A nanobody against a PqqD family peptide modification chaperone

The target is the PqqD family peptide modification chaperone from Rubrobacter tropicus, and the binder is a nanobody.

Target: MRKTASMDSAVVAAEDQVFSDIGGEVAILDLKGGTYYGLDAVGVRIWNLVQRPRKIVEVRDELLAEYEVDAKRCERDLLDFISALESEGLVEVTHP

Starting nanobody, numbered sequentially along the chain: QVKLQESGGGLVQPGESLTLSCAVSVRILGDYVVGWYRQAPGKQREMVASILTPYITRYLDSVKGRFTVSRDNTKNTVKLQMNSLKPEDTAIYYCNAYYLYDPDRTDYWGQGTQVTVSS

The predicted pose of the binder on its target:
Amino acid sequence: MRKTASMDSAVVAAEDQVFSDIGGEVAILDLKGGTYYGLDAVGVRIWNLVQRPRKIVEVRDELLAEYEVDAKRCERDLLDFISALESEGLVEVTHP
Amino acid sequence: QVKLQESGGGLVQPGESLTLSCAVSVRILGDYVVGWYRQAPGKQREMVASILTPYITRYLDSVKGRFTVSRDNTKNTVKLQMNSLKPEDTAIYYCNAYYLYDPDRTDYWGQGTQVTVSS
Repeated sequence: MRKTASMDSAVVAAEDQVFSDIGGEVAILDLKGGTYYGLDAVGVRIWNLVQRPRKIVEVRDELLAEYEVDAKRCERDLLDFISALESEGLVEVTHP
Repeated sequence: QVKLQESGGGLVQPGESLTLSCAVSVRILGDYVVGWYRQAPGKQREMVASILTPYITRYLDSVKGRFTVSRDNTKNTVKLQMNSLKPEDTAIYYCNAYYLYDPDRTDYWGQGTQVTVSS
């Protein structure tokens, strides 16, 4: 991983995944690696928001409007979340 | 420096359950990936279950639905609940951690704990 995503970075879900919603949780199967990924409710919301290209700041703003969370904590957790998905090849991140 | 110590392995019958635990010598922040790998004789070590962030877990497809990974940051432990065990789950299980943002990815490993499911 060469660079850490920032609020001005754009993110979109990569191709080559199959996913389904199971009782408010999402399972993602990475067809290339035979790996299952499970997301909790917050993770599902982020995953759905990035099915089309978004700036990370836009995702953050949506989360802050829906959840009562500290803005700095939200940013840190969101960046870690996106970076973890990027390292697994599940999203593509474009830096400005 | 991160030190990892596994416990909870043993010999069980097919269909039984085990809980593995991993004590971590330092506090692991949310930017470390933590989890479990296993290695059967003659096989390569493979990822079994990992916590990438508090919101994302990762599992080997063949253990999905049977195994659950969790962590307790107040006790600095990572656990693997293994249900419906099968003979093919027989392996040495290793606790693993690495820093999410490490470009060279330096993994930390425990010593391993044996799980044997009788055939």

Every structure and every effect on binding described here comes from computer prediction, and none has been measured at the bench.

The first mutant carries one edit to the starting nanobody, T53N in CDR2. Status of T53N: predicted affinity strongly diminished versus the template, which stays as it was. In the template, T53 rests against D80 on a target helix. In the mutant, N53 leans on the neighboring F81 instead, and the nearby binder residue R58 no longer lies against E88. Asparagine is larger and more polar than threonine, so it may fit poorly beside the aromatic ring of F81 in this setting.

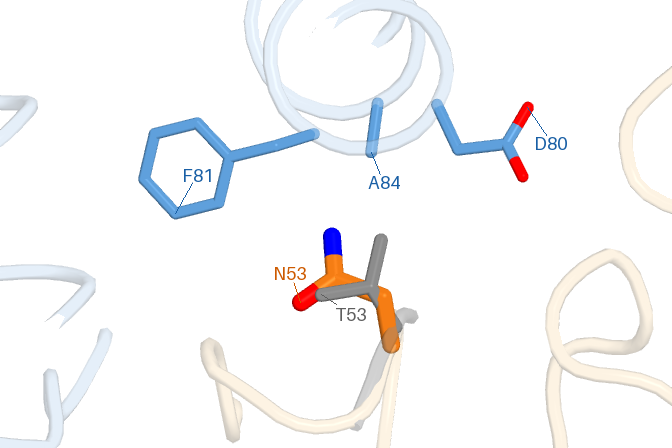
Close-up of T53N, with the old side chain in gray, the new one in orange, and target residues D80, F81 and A84 in blue. Each close-up shows one of several predicted models, with close polar atoms joined by dashes; the description keeps to bonds found in a majority of the models.

The next mutant joins D31F in CDR1 + Y101P in CDR3. It is annotated as strongly affinity-lowering by prediction, and the template is kept. Before the edits, D31 only grazes D80 of the target, while Y101 hydrogen-bonds to that same D80 and lies against S83. With both edits in, the model finds no binding arrangement it can trust, so there are no new contacts to read. Proline has no hydroxyl group, so the loss of the hydrogen bond to D80 is a likely contributor, but the two edits are not separated.

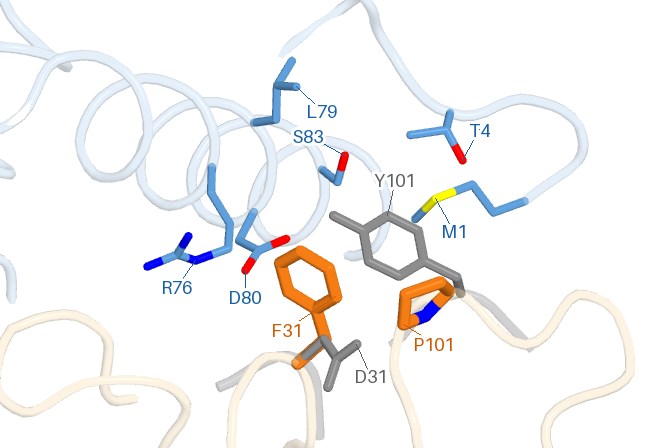
Close-up of D31F and Y101P, with the mutant laid onto the earlier pose near target residues D80 and S83.

Four edits come together in the next mutant: G30D + L52I + T53P + R58K. They are thought to leave this binder far less able to bind the target, and the template stands. G30, in CDR1, starts at the fringe of D80, and D30 has no lasting contact. The other three positions are in CDR2. L52 sits against Y37 and E88 of the target, whereas I52 makes only marginal contact with A84 and E88. P53 gives up the D80 contact for a faint one with A84. K58 keeps everything R58 had, including the salt bridge with E88. Around them, P54 moves onto D80 and F81 and Y55 reaches G43, but Y55 loses its hydrogen bond and its packing with D77, and L100 leaves A84. A plausible reading is that isoleucine, branched close to the backbone, fills the space at 52 less well than leucine, though the edits share the blame.

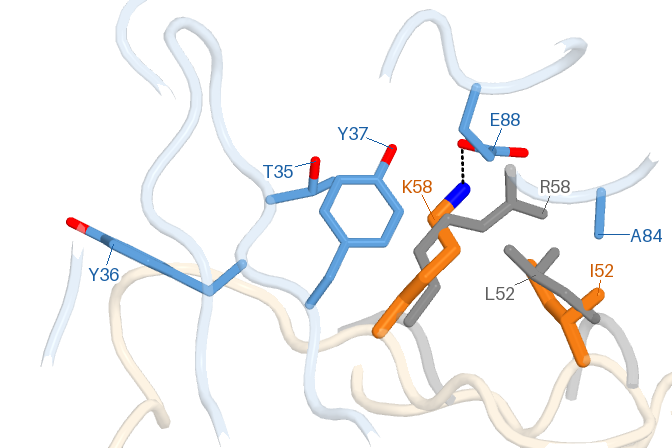
Close-up of L52I and R58K beside target residues T35, Y37, A84 and E88.

The next mutant pairs I56E + Y59H, both in CDR2. Status of I56E + Y59H: predicted affinity strongly diminished versus the template, which is unchanged. I56 is buried among L39, F81 and L85, a greasy patch on the target. Y59 lies against Y36 and also pairs with it through a backbone hydrogen bond. No dependable pose emerges for the mutant. The likeliest reason is that glutamate brings a negative charge into a patch that offers it no partner, although Y59H may matter too.

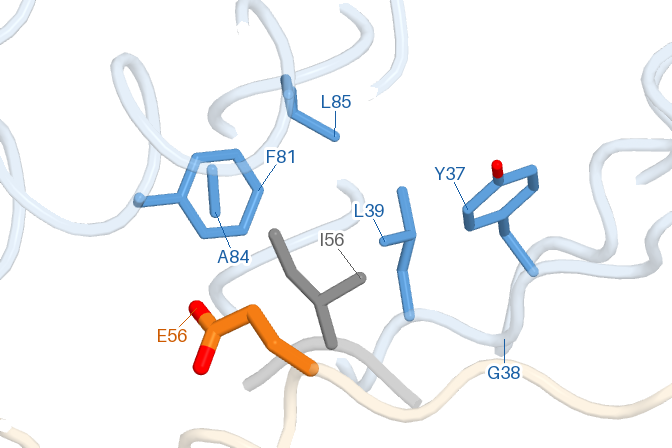
Close-up of I56E, with the mutant laid onto the earlier pose among target residues L39, F81 and L85.

The next mutant combines D31P in CDR1 + T53N in CDR2. It is annotated as strongly affinity-lowering by prediction, so the template carries on. D31 and T53 both start near D80 of the target, the first only loosely, and neither replacement can be placed with confidence. T53N was already predicted to be very costly alone on this same template, so this result says little about proline at 31.

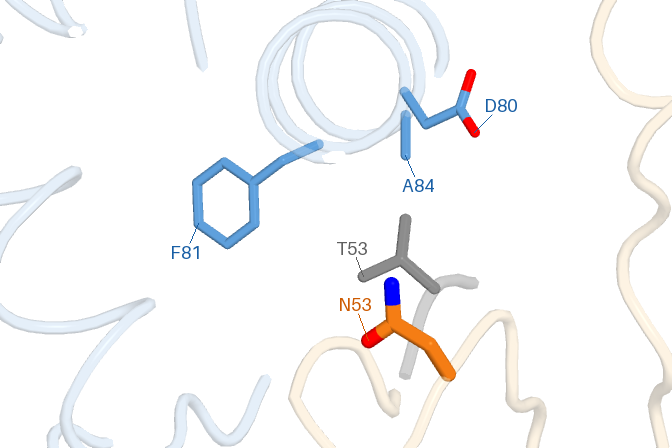
Close-up of T53N, with the mutant laid onto the earlier pose near target residues D80, F81 and A84.

Another mutant takes four edits: I28N in CDR1 + I56L in CDR2 + Y99N + L100M in CDR3. It is thought to leave this binder about as able to bind the target, and the template is retained. L56 keeps I56's contacts with L39, F81 and L85 and adds Y37 and A84. M100 touches D80 only lightly, where L100 rested on both D80 and A84. N28 just reaches R76, and position 99 has no lasting contact before or after. Nearby, T53 gains F81 and Y55 gains G43 and I46, while Y55 loses its hydrogen bond to D77, L52 loses Y37 and R58 no longer lies against E88. Leucine is as greasy as isoleucine, which probably explains why it is accommodated at 56, but gains elsewhere could be hiding a cost.

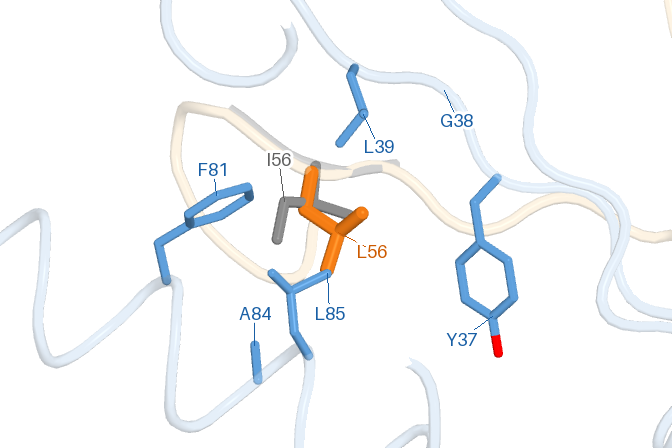
Close-up of I56L among target residues Y37, L39, F81, A84 and L85.

The next mutant has Y55F + I56Y + R58M in CDR2 + L100R in CDR3. Status of this four-edit mutant: predicted affinity strongly diminished versus the template, which remains in place. In the template, Y55 lies across D40, V42, D77 and F81 and hydrogen-bonds to D77, I56 fills the L39, F81 and L85 patch, R58 forms a salt bridge with E88, and L100 rests on D80 and A84. The mutant has no trustworthy pose. Methionine carries no charge to pair with E88, which is one probable loss among four untested separately.

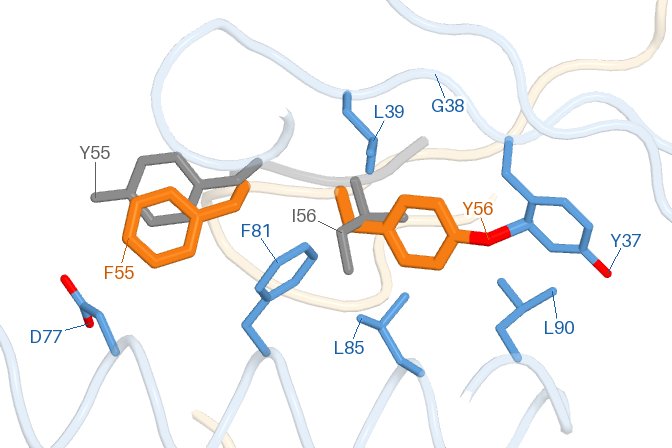
Close-up of Y55F and I56Y beside target residues L39, D77, F81 and L85.

A single edit follows, D107Q in CDR3. It is annotated as affinity-preserving by prediction, and the template is kept. Neither D107 nor Q107 has a steady contact with the target. The residue appears to lie outside the interface, so removing its charge has little to act on.

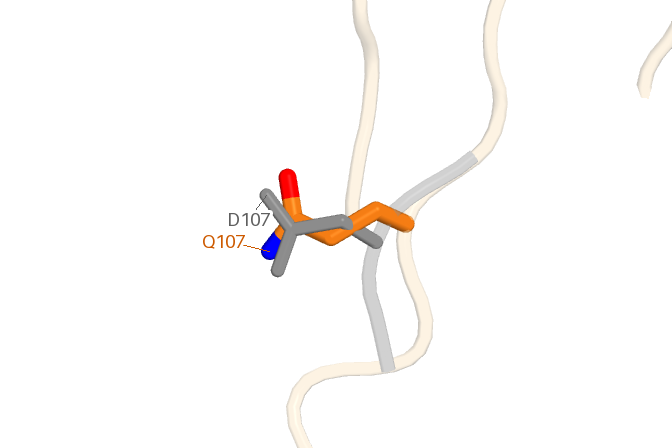
Close-up of D107Q, where no target residue is close enough to be drawn.

The next mutant carries L100M alone, in CDR3. It is thought to leave this binder better able to bind the target, and it becomes the new template. M100 still rests on D80 but loses A84, while D61, a framework residue of the binder, now lies against G34. On paper that is an exchange rather than a clear gain, so the contacts do not really explain the predicted improvement.

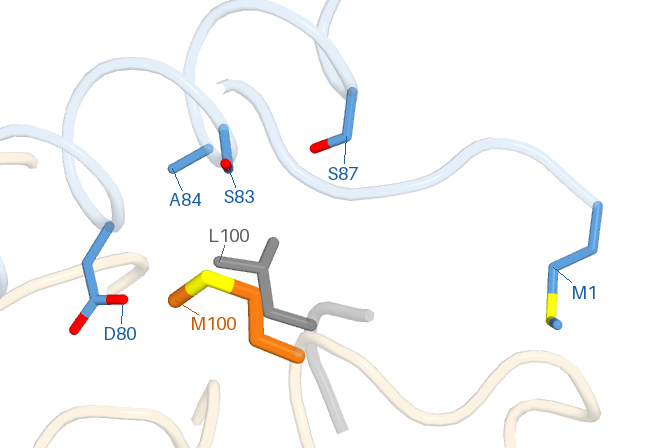
Close-up of L100M near target residues D80 and A84.

Built on M100, the next mutant adds I28N in CDR1 + Y55R + I56P in CDR2 + M100I in CDR3. Status of this four-edit mutant: predicted affinity strongly diminished versus the template, which is not replaced. Y55 and I56 hold the same broad contacts as in the starting design, M100 rests on D80, and I28 touches nothing steadily. None of the replacements has a reliable position. Proline is rigid and may not let the loop place a side chain in the greasy patch as isoleucine does, but the combination hides which edit does the damage.

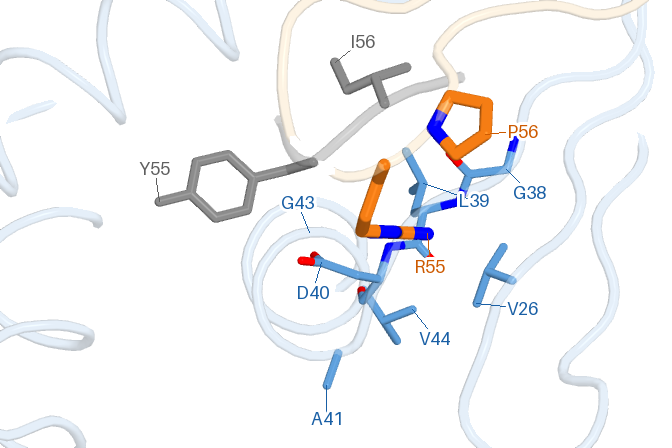
Close-up of Y55R and I56P, with the mutant laid onto the earlier pose near target residues L39, D40 and G43.

The next mutant changes four CDR2 residues: Y55R + I56R + R58S + Y59I. It is annotated as strongly affinity-lowering by prediction, and the template is unchanged. These positions together supply the contacts with D40, D77 and F81, the greasy patch, the E88 salt bridge and the backbone hydrogen bond to Y36. No confident arrangement survives. As with glutamate, a charged arginine at 56 is probably ill suited to L39, F81 and L85, though three other edits accompany it.

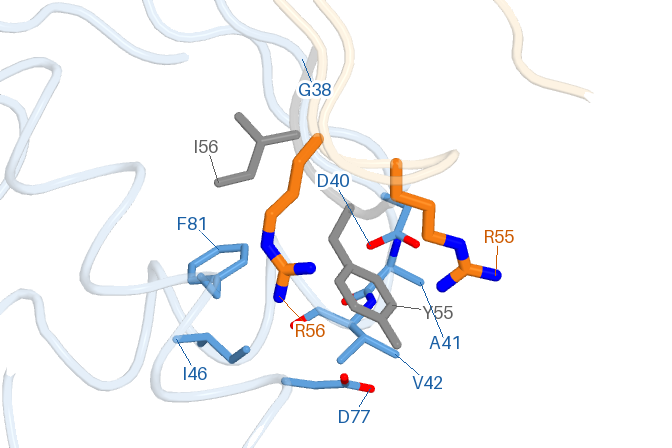
Close-up of Y55R and I56R, with the mutant laid onto the earlier pose near target residues D40, V42, D77 and F81.

Two neighboring CDR2 edits make the next mutant, P54K + I56L. They are thought to leave this binder better able to bind the target, and both are carried into the new template. P54 only skims D40, whereas K54 forms a salt bridge with D77. L56 gives up L39 but keeps F81 and L85 and adds Y37 and A84. T53 also gains F81, and Y55 gains G43. The costs are Y55's hydrogen bond to D77 and D61's contacts with G34. The attraction between a positive lysine and a negative aspartate is the most natural explanation, but the share due to I56L is unknown.

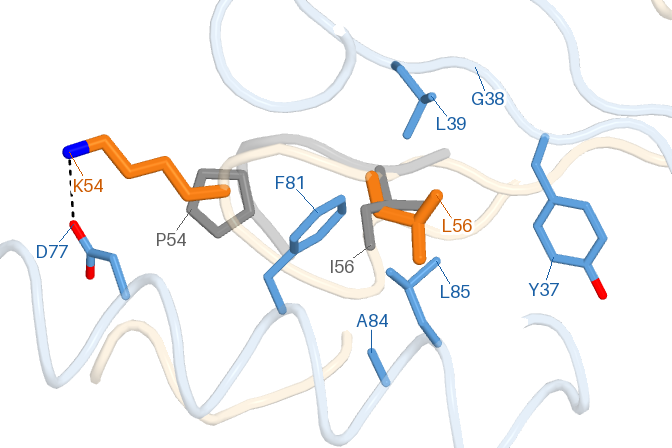
Close-up of P54K and I56L beside target residues Y37, D77, F81, A84 and L85.

The next mutant has D31S in CDR1 + T53V + Y55K + L56I in CDR2. Status of this four-edit mutant: predicted affinity strongly diminished versus the template, which stays. T53 rests on D80 and F81, Y55 spans D40, V42, G43, I46, D77 and F81, and L56 sits among Y37, F81, A84 and L85. All of this becomes uncertain, because the mutant has no dependable pose. Isoleucine at 56 served earlier templates, so it is not an obvious culprit, and the contacts do not say which edit is.

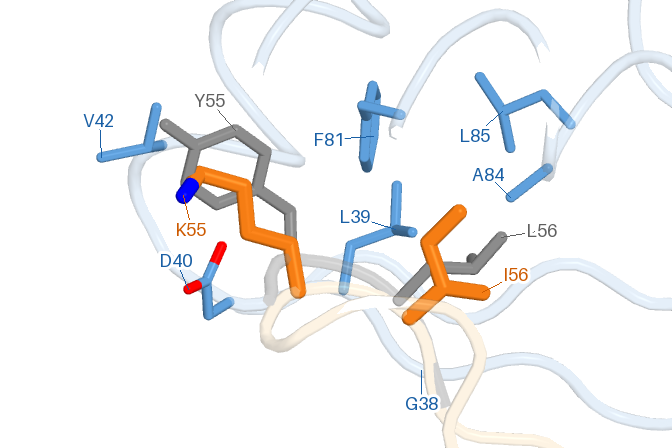
Close-up of Y55K and L56I near target residues D40, V42, F81, A84 and L85.

The next mutant joins I28N in CDR1 + T53N + Y55R in CDR2 + T106V in CDR3. It is annotated as affinity-enhancing by prediction, and all four edits enter the template. R55 keeps the backbone hydrogen bond to D40 and the packing on D40, V42, G43 and F81, loses I46 and D77, and adds a salt bridge with D40. N53 trades D80 for A84 while staying on F81. Positions 28 and 106 have no steady contact before or after. Elsewhere, M47 reaches T35, K54 rests on D77 and R58 gains a salt bridge with D30, while M100 loses D80 and M1, and Y101 loses M1. The opposite charges of R55 and D40 offer a reasonable explanation. T53N was predicted to be harmful in the starting design, so its effect seems to depend on its surroundings.

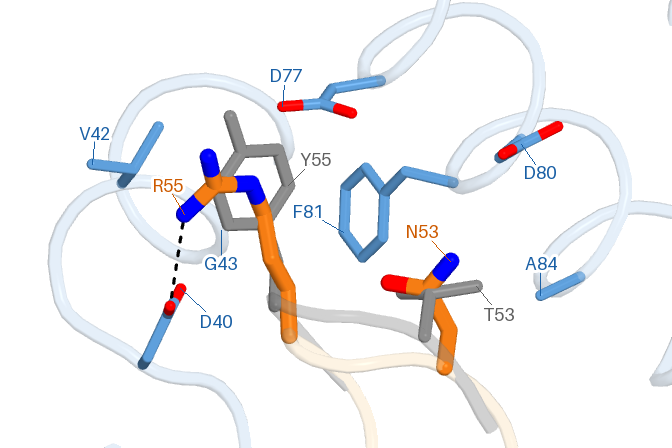
Close-up of T53N and Y55R beside target residues D40, V42, G43, F81 and A84.

On that template, the next mutant sets R55K + T57M + Y59I in CDR2 + Y101K in CDR3. It is thought to leave this binder far less able to bind the target, and the template is kept. K55 retains R55's packing and backbone hydrogen bond but not the salt bridge with D40. M57 keeps the backbone hydrogen bond to G38 and adds packing there. I59 keeps its backbone bond to Y36 but no longer lies against it, and K101 swaps a hydrogen bond with D80 for a salt bridge. R58 also loses its hydrogen bond to Y37, and D61 loses T35. The missing aromatic ring at 59 may contribute, but so many contacts survive that the size of the predicted drop is not fully explained.

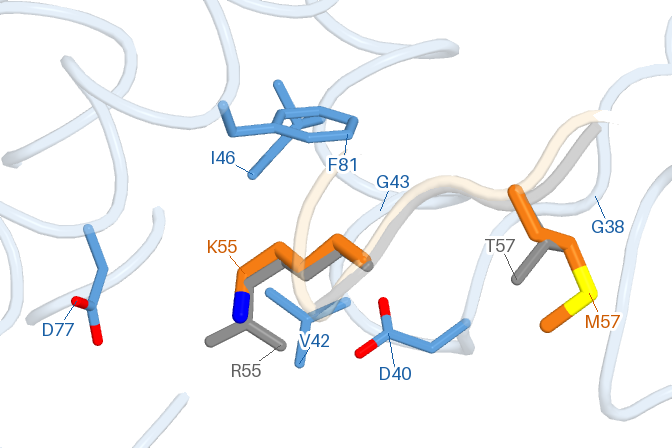
Close-up of R55K and T57M near target residues G38, D40, V42, G43 and F81.

A single CDR2 edit comes next, L52V. Status of L52V: predicted affinity diminished versus the template, which is retained. L52 lies against Y37 and E88, while V52 reaches only E88. L56 gains L90 and the side chain of T57 gains a hydrogen bond to the backbone of G38, but M47 loses T35, R58 loses its links to D30 and T35, and D61 ends up near D30, a like charge. Valine is shorter than leucine, which probably accounts for the lost contact with Y37.

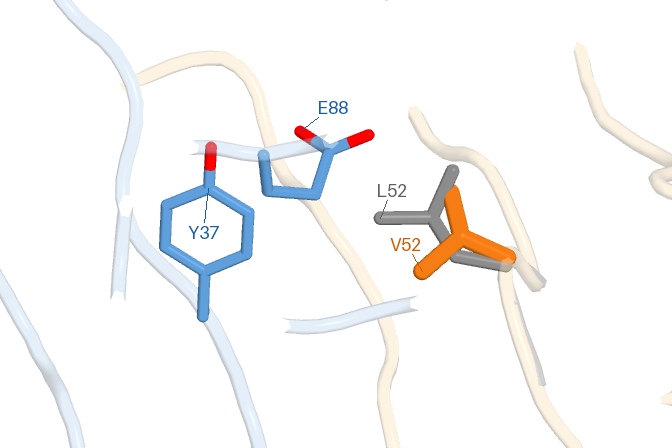
Close-up of L52V beside target residues Y37 and E88.

The next mutant carries T57N, also in CDR2. It is annotated as affinity-preserving by prediction, and the template does not change. T57 meets G38 through a backbone hydrogen bond, and N57 does the same. Because the backbone makes this contact, the side chain probably has little influence here.

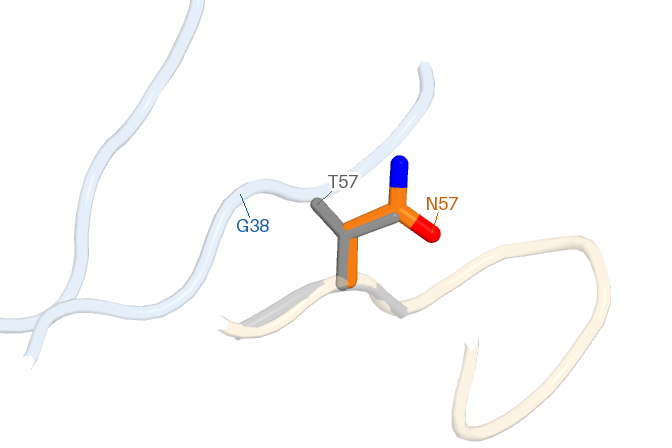
Close-up of T57N beside target residue G38.

The next mutant returns to position 52 with L52E. It is thought to leave this binder less able to bind the target, so the template stands. E52 still lies against E88 but loses Y37, and R58 loses its salt bridge with D30 and its hydrogen bond to Y37, while D61 loses T35. Two negative charges, E52 and the target's E88, now sit close together, and their repulsion is a likely reason.

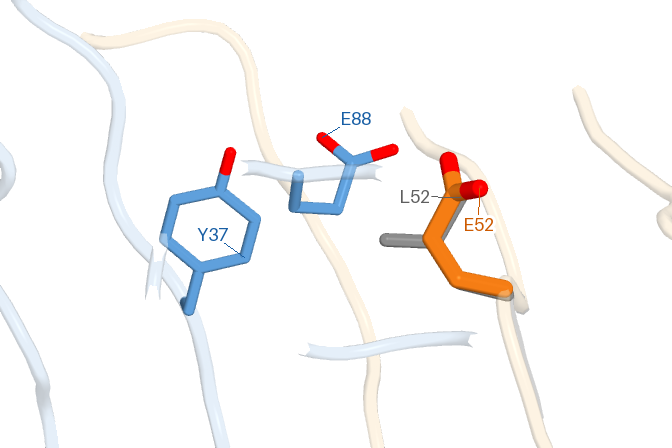
Close-up of L52E beside target residues Y37 and E88.

The overall best is therefore the mutant that brought in I28N + T53N + Y55R + T106V, on top of L100M and P54K + I56L. It is predicted to bind far better than the starting nanobody, with a confidently modelled interface.

Final nanobody: QVKLQESGGGLVQPGESLTLSCAVSVRNLGDYVVGWYRQAPGKQREMVASILNKRLTRYLDSVKGRFTVSRDNTKNTVKLQMNSLKPEDTAIYYCNAYYMYDPDRVDYWGQGTQVTVSS

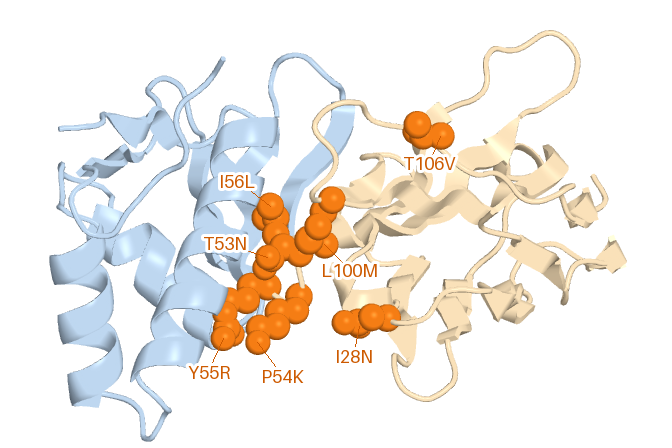
The whole final complex, with the target in pale blue, the nanobody in pale orange and the side chains that differ from the start as orange spheres.

What the predictions favor for this target is a CDR2 that does most of the work. Position 52 wants leucine against Y37 and E88: valine and glutamate are each predicted to be worse alone, and isoleucine appears only in a failed group. Position 56 wants leucine or isoleucine for the greasy patch around L39, F81, A84 and L85. Glutamate, arginine, tyrosine and proline there all belong to failed groups, so charge is best avoided, though none was isolated.

Positive charge suits the acidic rim. Lysine at 54 can pair with D77, arginine at 55 with D40, and arginine at 58 with E88 and D30. Tyrosine also serves at 55 in the earlier templates. Lysine at 58 keeps the E88 salt bridge, but its own effect is unknown. Tyrosine looks sensible at 59, against Y36, and at 101, hydrogen-bonded to D80, since every replacement tried at either position sits in a failed group. Position 57 works through its backbone and tolerates asparagine.

Some lessons stay open. Asparagine at 53 is predicted to hurt in the starting design yet belongs to the best one, so it should be judged together with its neighbors. Methionine at 100 is predicted to help, without a clear contact to explain it. Position 107 lies away from the target, and its edit changes little. Above all, avoid adding negative charge beside E88, and avoid changing several CDR2 anchors at once, because those mutants mostly fail in prediction and rarely show which edit is responsible.